The target was a tautomerase enzyme from Actinomycetes: MPLIDITCSPRVTDDAKRRLADELPHIVSVAVACAAEPYDGCLRPGDVLVRFRGADPFDRFDIDVLIEVRSKWFADRAADRDRRVAHIRDEVARIVPAGHLIGVYLSLPVAAWAQTEDG

The starting design was a 93-residue minibinder: SSEEIKEVFEKLNAYTGGDAEELFAILKKLLKENGASDSTLDKADFLIQSFFVHGNFSEEAIEGLFAIIMNVVKREDPELYEAVMDALREAAS

Computed backbone of the complex, before any changes:
Amino acid sequence: MPLIDITCSPRVTDDAKRRLADELPHIVSVAVACAAEPYDGCLRPGDVLVRFRGADPFDRFDIDVLIEVRSKWFADRAADRDRRVAHIRDEVARIVPAGHLIGVYLSLPVAAWAQTEDG
Amino acid sequence: SSEEIKEVFEKLNAYTGGDAEELFAILKKLLKENGASDSTLDKADFLIQSFFVHGNFSEEAIEGLFAIIMNVVKREDPELYEAVMDALREAAS
């Protein structure tokens, strides 16, 4: 399960944030799909954690939209990480207004996920 | 449905004699002919490259890739999905 954290500068509108929250699960599911862990390309907002982080007045932050993605490590996913992270950047550029600076980090930790089941 | 996607894959895979590059070339051609957006075509290209970077050509992986692409199309443009599924059935008949 990917985890997505978003940091936005003050000029990013609520409409852009709403679109990011709605579309990033799908964008990321495409970007991280690999043969070892195929996603169906249809991860929905409820299928991943999408968080918006607050800014602090002491932050030095020149990027308008910073997107941090954590996805489990697989060799196939890691081998292609530069192309995957660029895909997320390019898809986000279609969402946010022209002239916004976008940064994306894709981290591939060796990780496990566990959760309780729905009742 | 996942069953209809599997049925179309099996026909197309038989038609191409198991040639995955030809199979996905046909799929991309039919997507374009049926009006797929540049965004949809870019996602299909991205996914195809992501599976072939390690030379993974098992029939299971190829079927999985086909299903993922068709599910992306279905999510983004259900009318395109139906048109391309029909076109694939016709091409593989």
């Amino acid at each position: 399960m990917p985890l997505i954290d978003i940091t936005c500068s003050p000029r990013v509108t609520d409409d852009a944030k709403r679109r990011l929250a709605d579309e990033l699960p799908h964008i990321v599911s495409v970007a991280v799909a690999c043969a070892a862990e195929p996603y169906d390309g249809c991860l929905r907002p409820g299928d991943v954690l999408v968080r918006f982080r607050g800014a602090d007045p002491f932050d030095r932050f020149d990027i308008d939209v910073l997107i941090e993605v954590r996805s489990k490590w697989f060799a196939d996913r890691a081998a292609d990480r530069d192309r995957r992270v660029a895909h997320i950047r390019d898809e986000v550029a279609r969402i946010v207004p022209a002239g916004h600076l976008i940064g994306v980090y894709l981290s591939l930790p060796v990780a496990a996920w566990a959760q309780t089941e729905d009742g | 449905s996942s069953e209809e996607i599997k049925e179309v894959f099996e026909k197309l895979n038989a038609y191409t004699g198991g040639d995955a590059e030809e199979l996905f070339a046909i799929l991309k051609k039919l997507l374009k002919e049926n009006g797929a957006s540049d965004s949809t075509l870019d996602k299909a290209d991205f996914l195809i490259q992501s599976f072939f970077v390690h030379g993974n050509f098992s029939e299971e992986a190829i079927e999985g890739l086909f299903a993922i692409i068709m599910n992306v199309v279905k999510r983004e443009d259900p009318e395109l999905y139906e048109a391309v599924m029909d076109a694939l059935r016709e091409a593989a008949s």

Binder helices 3 and 4 covered the site. On helix 3, F46 lay among target V30, A31, R83, R84 and H87, with binder L47 alongside against V30. Helix 4 met target H26 and the loop around P38. All structures and binding effects described here come from computation, not experiment. Each variant was compared with the parent, the best design up to that point.

## Variant 1: positions 46 and 71

F46→Y/N71→K sharply decreased predicted affinity. The variant could not be placed reliably on the target. Tyrosine may have forced a hydroxyl into the snug space near target V30 and A31, but the lysine, replacing an asparagine that grazed target D40, could also have contributed.

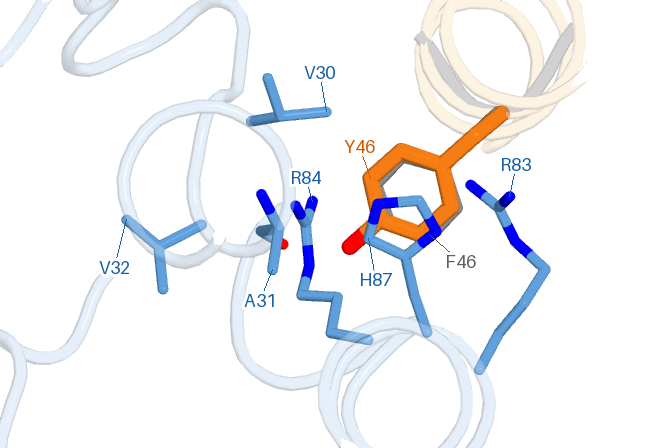
F46→Y overlaid on the parent's pose near target V30, A31 and H87, with the old side chain gray, the new one orange and target residues blue. Throughout, dashed lines are the polar contacts of just the one model drawn; only those that persist from model to model count as bonds in the text.

## Variant 2: position 54

H54→A increased predicted affinity and became the parent. On helix 3, histidine had hydrogen-bonded to target D76 and touched A79. Alanine still rested against D76, while binder V53 reached target A79 and binder I68 moved from target Y39 to A33. The smaller residue may have let the binder settle better, outweighing the loss of binder K43's salt bridge to target E91.

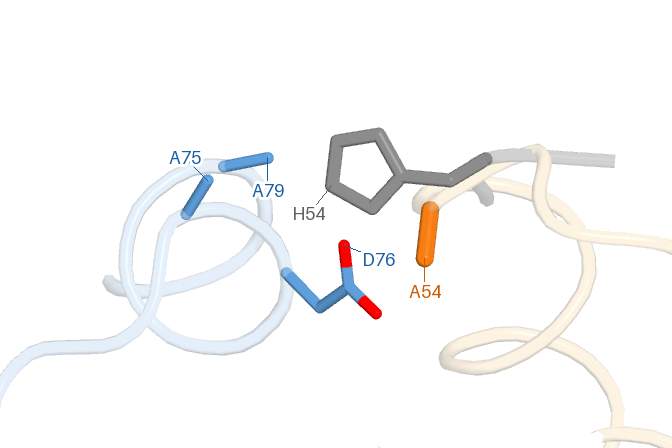
H54→A beside target D76 and A79.

## Variant 3: position 68

With I68→F on helix 4, the design was expected to be a weaker binder. Isoleucine had touched target A33, and the ring added V30, Y39 and G41. However, binder K43 and V53 lost contacts, suggesting that bulk on one helix disturbed the seating of the other.

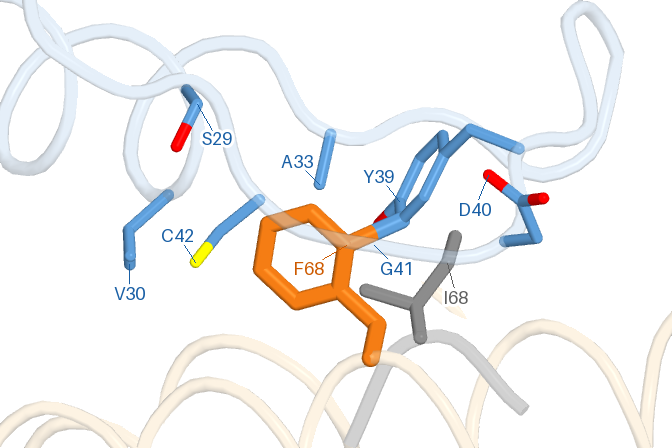
I68→F among target V30, A33, Y39 and G41.

## Variant 4: position 61

A61→S left predicted affinity about the same and was not kept. Either side chain on helix 4 only brushed target A35, so the added hydroxyl apparently had little to engage.

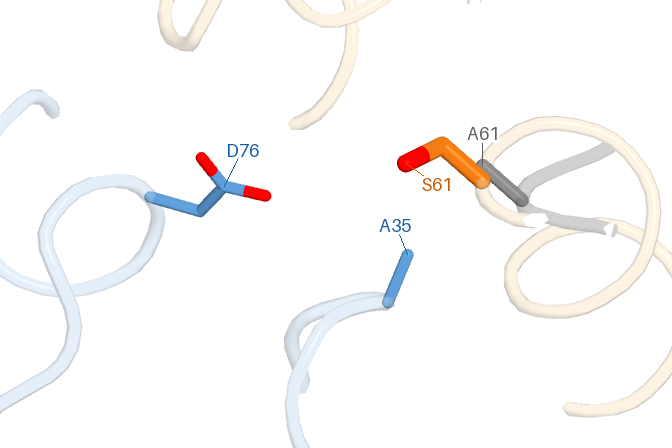
A61→S near target A35 and D76.

## Variant 5: position 76

Predicted affinity decreased with E76→Y. This helix 4 glutamate had hydrogen-bonded to target H26, whereas tyrosine simply leaned against it. A carboxylate seemed the better partner for that histidine.

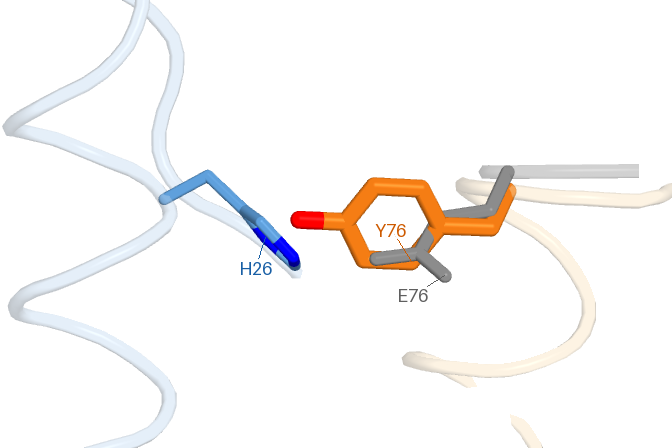
E76→Y next to target H26.

## Variant 6: position 42

D42→Q made no real difference to predicted affinity, and the parent stayed. The helix 3 aspartate had made only glancing contact with target R94, and glutamine found no lasting partner, so there was probably little to lose.

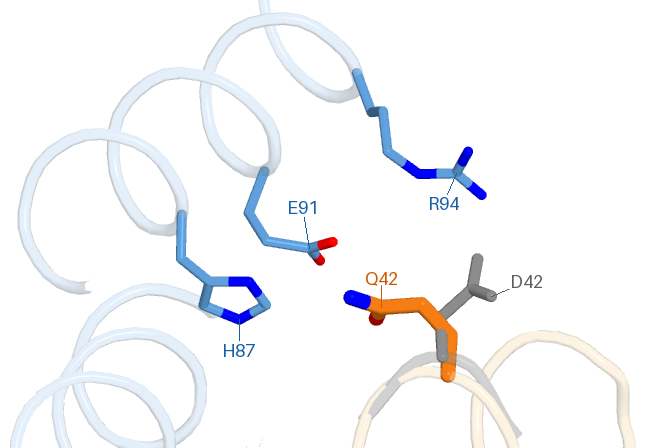
D42→Q near target H87, E91 and R94.

## Variant 7: position 47

L47→F was expected to weaken binding. The ring kept leucine's contact with target V30 and added A33. Nearby, target H26 gained a hydrogen bond from binder K43 but lost its packing with binder R75. These exchanges did not clearly explain the decrease.

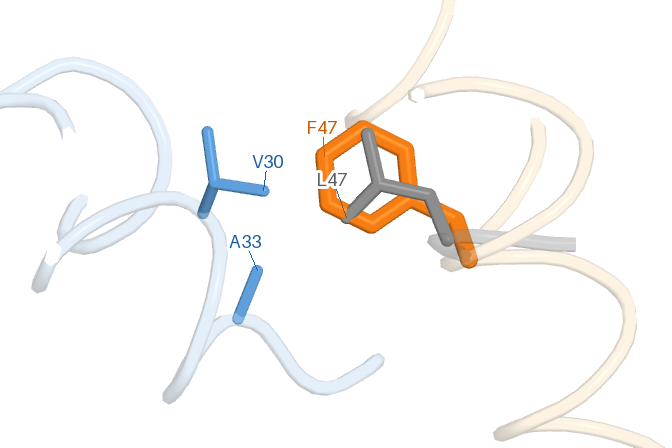
L47→F beside target V30 and A33.

## Variant 8: position 65

L65→F gave a stronger predicted binder and was carried forward with H54→A. Leucine on helix 4 had made no persistent contact, but phenylalanine reached target C34 and A35. Covering this nonpolar stretch of loop probably repaid the loss of binder S50's hydrogen bond to target D80 and binder V53's contact with target A79.

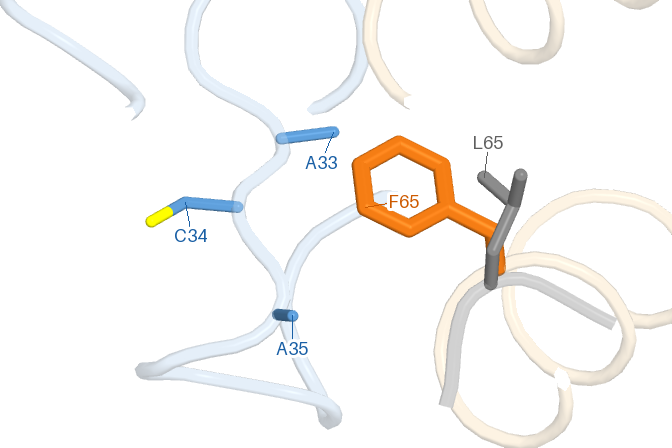
L65→F by target A33, C34 and A35.

## Variant 9: position 46

Predicted affinity fell steeply with F46→K, and no dependable bound arrangement emerged. The mutation replaced a well-packed ring with a positive charge, which target R83 and R84 would likely repel.

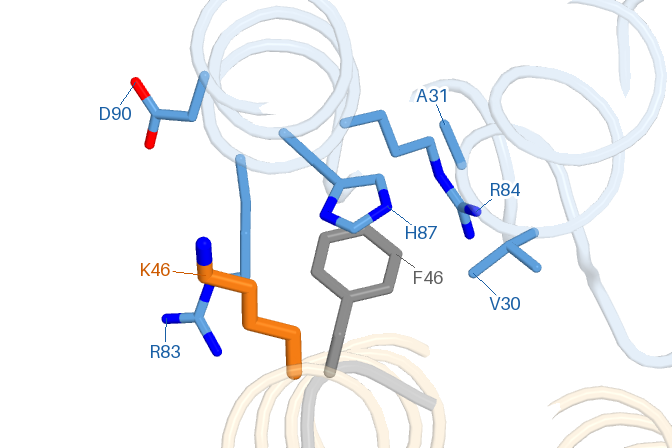
F46→K amid target V30, R83, R84 and H87.

## Variant 10: positions 43 and 54

K43→Y/A54→N, both on helix 3, was expected to be a much weaker binder. Where lysine had only skimmed the surface, tyrosine lay against target H26, V30 and H87 and hydrogen-bonded to E91. Asparagine added a hydrogen bond to target D76. These apparent gains left the result unexplained, and neither mutation could be blamed alone.

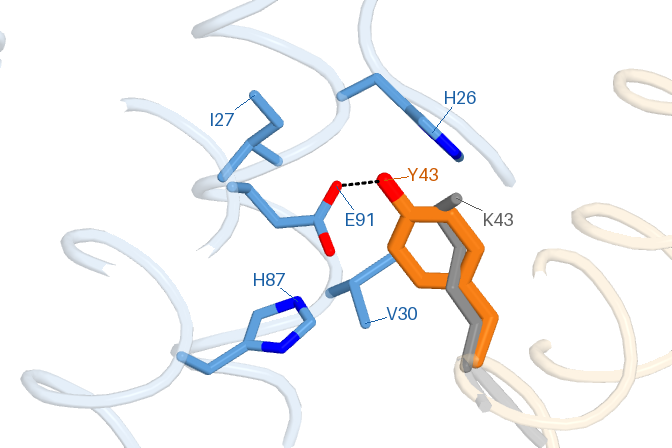
K43→Y among target H26, V30, H87 and E91.

## Variant 11: position 49

Q49→W lowered predicted affinity. Both side chains lay against target R83 from helix 3, so the large indole brought no new partner. The contacts showed no clear reason for the loss.

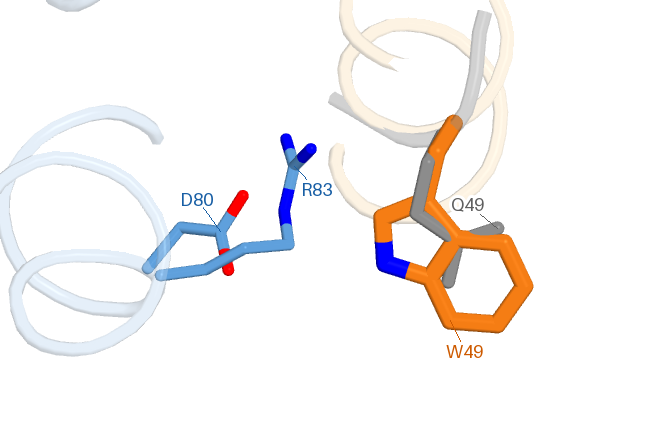
Q49→W near target D80 and R83.

## Variant 12: position 47

L47→Y caused a large decrease in predicted affinity, leaving the binder's placement uncertain. Together with the phenylalanine result, this suggested that the space by target V30 suited leucine better than a ring, and that burying a hydroxyl added a further cost.

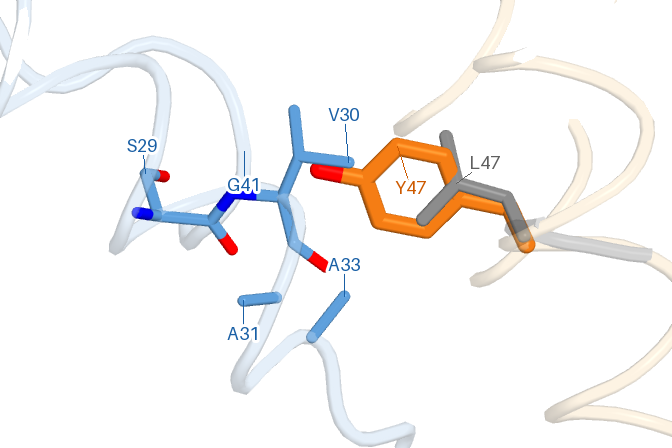
L47→Y overlaid on the parent's pose near target V30, A31 and A33.

## Variant 13: positions 46 and 75

F46→D/R75→T gave a far weaker predicted binder, with no trustworthy model of the complex. Aspartate put a charge where the ring had packed, while threonine removed a helix 4 arginine that had touched target H26 and hydrogen-bonded to the backbone of target L43. Either change could have been costly.

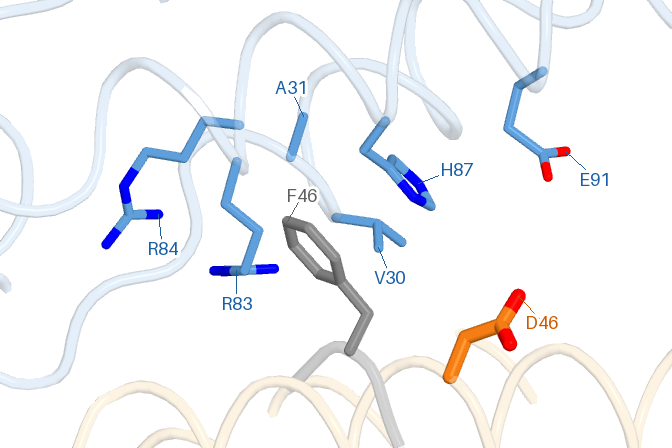
F46→D near target V30, R83, R84 and H87.

## Variant 14: positions 50 and 65

Predicted affinity dropped greatly with S50→D/F65→T. On helix 3, serine's hydrogen bond to target R83 gave way to a salt bridge with R84, but the aspartate also sat near negatively charged target D80. Threonine lost the ring's hold on target C34 and A35. The binder shifted, breaking its F46 backbone hydrogen bond to target R83 and its A54 contact with target D76. Repulsion and lost packing may both have mattered.

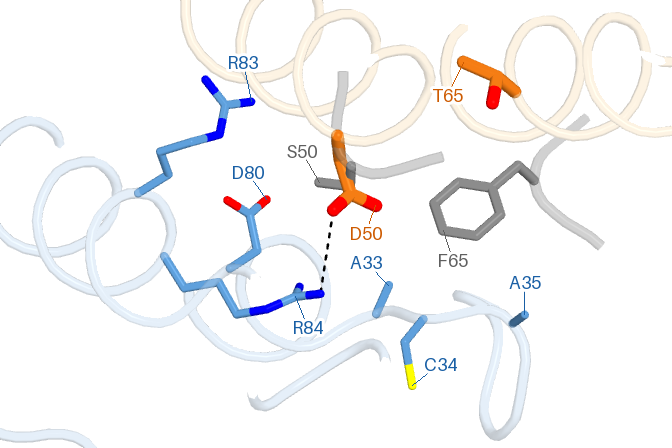
S50→D/F65→T with target C34, A35, D80, R83 and R84.

## Variant 15: position 46

F46→E was expected to bind far more weakly, and its position on the target could not be settled. Despite target R83 and R84 nearby, a negative charge fared poorly, as a positive one had. This pointed to a need for nonpolar packing.

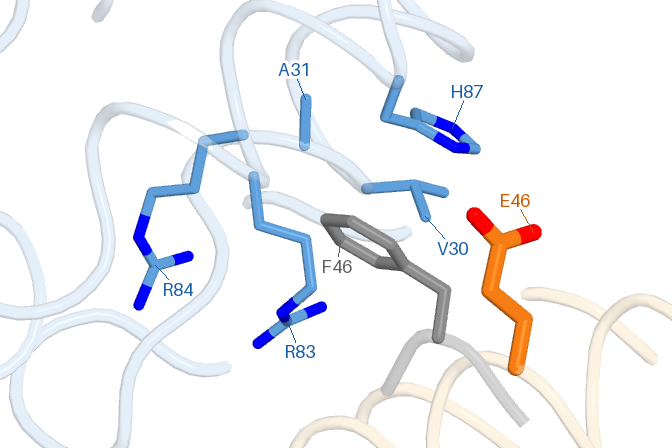
F46→E amid target V30, A31, R83 and R84.

## Variant 16: positions 43 and 46

K43→S/F46→I greatly increased predicted affinity and became the parent. Serine, like lysine, made only light contact, and isoleucine kept just target R83 and H87 among the ring's partners. Further along helix 3, S39 now hydrogen-bonded to target E91 and touched R94. The smaller side chains may have reseated the helix, offsetting binder D42's approach to the like charge of target E91 and binder S50's lost hydrogen bond to target R83. Neither mutation was tested alone, so the credit belonged to the pair.

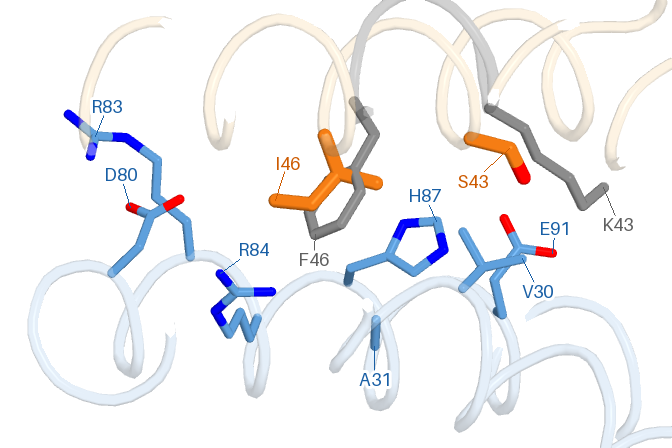
K43→S/F46→I near target V30, R83, H87 and E91.

## Variant 17: positions 39 and 47

S39→Y/L47→K sharply reduced predicted affinity and yielded no reliable complex. Tyrosine may have been too bulky for serine's place by target E91 and R94, while lysine brought a charge to the nonpolar contact with target V30. Their effects could not be separated.

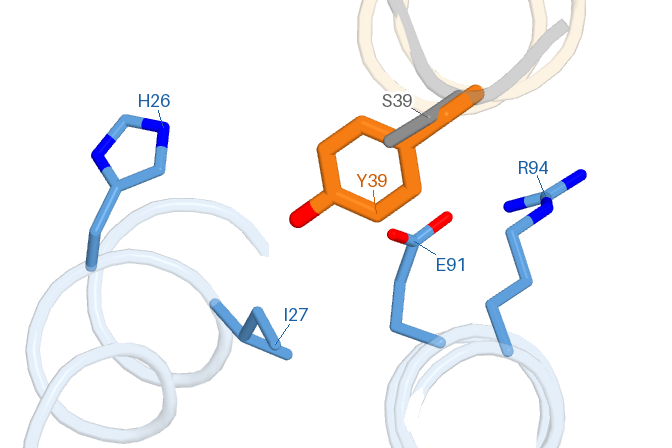
S39→Y overlaid on the parent's pose near target E91 and R94.

## The final design

The best design was variant 16, carrying K43→S/F46→I/H54→A/L65→F: SSEEIKEVFEKLNAYTGGDAEELFAILKKLLKENGASDSTLDSADILIQSFFVAGNFSEEAIEGFFAIIMNVVKREDPELYEAVMDALREAAS

It was expected to be a much stronger binder than the start, and its interface was modelled with confidence.

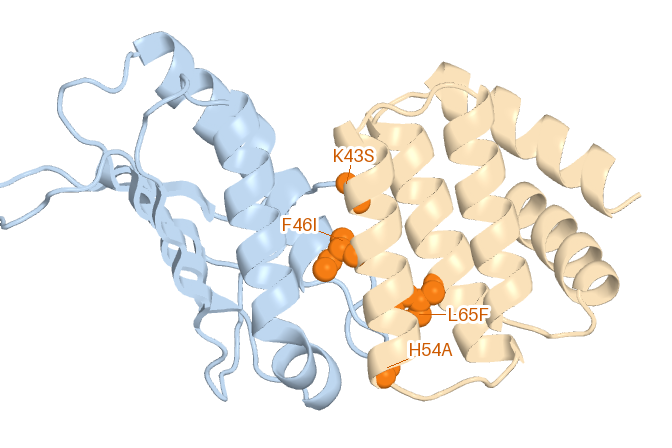
The final complex, with the target pale blue, the binder pale orange and side chains that differ from the start as orange spheres.

## What the predictions favored

On binder helix 3, the predictions favored nonpolar side chains of moderate size at the center: L47 against target V30, and I46, paired with a small S43, against target R83 and H87. Small residues suited the flanks, with binder S39 hydrogen-bonding to target E91 and binder A54 resting on target D76. On helix 4, they favored aromatic F65 over target C34 and A35, aliphatic I68 by target P38, and polar R75 and E76 hydrogen-bonding to target H26.

They disfavored charge at binder position 46 and the aromatic replacements tried at 47, 49, 68 and 76. An acid at 50, close to target D80, was also suspect, though tested only in a pair. Added bulk improved predicted affinity only at 65, where it reached the target from a position that had lacked a lasting contact.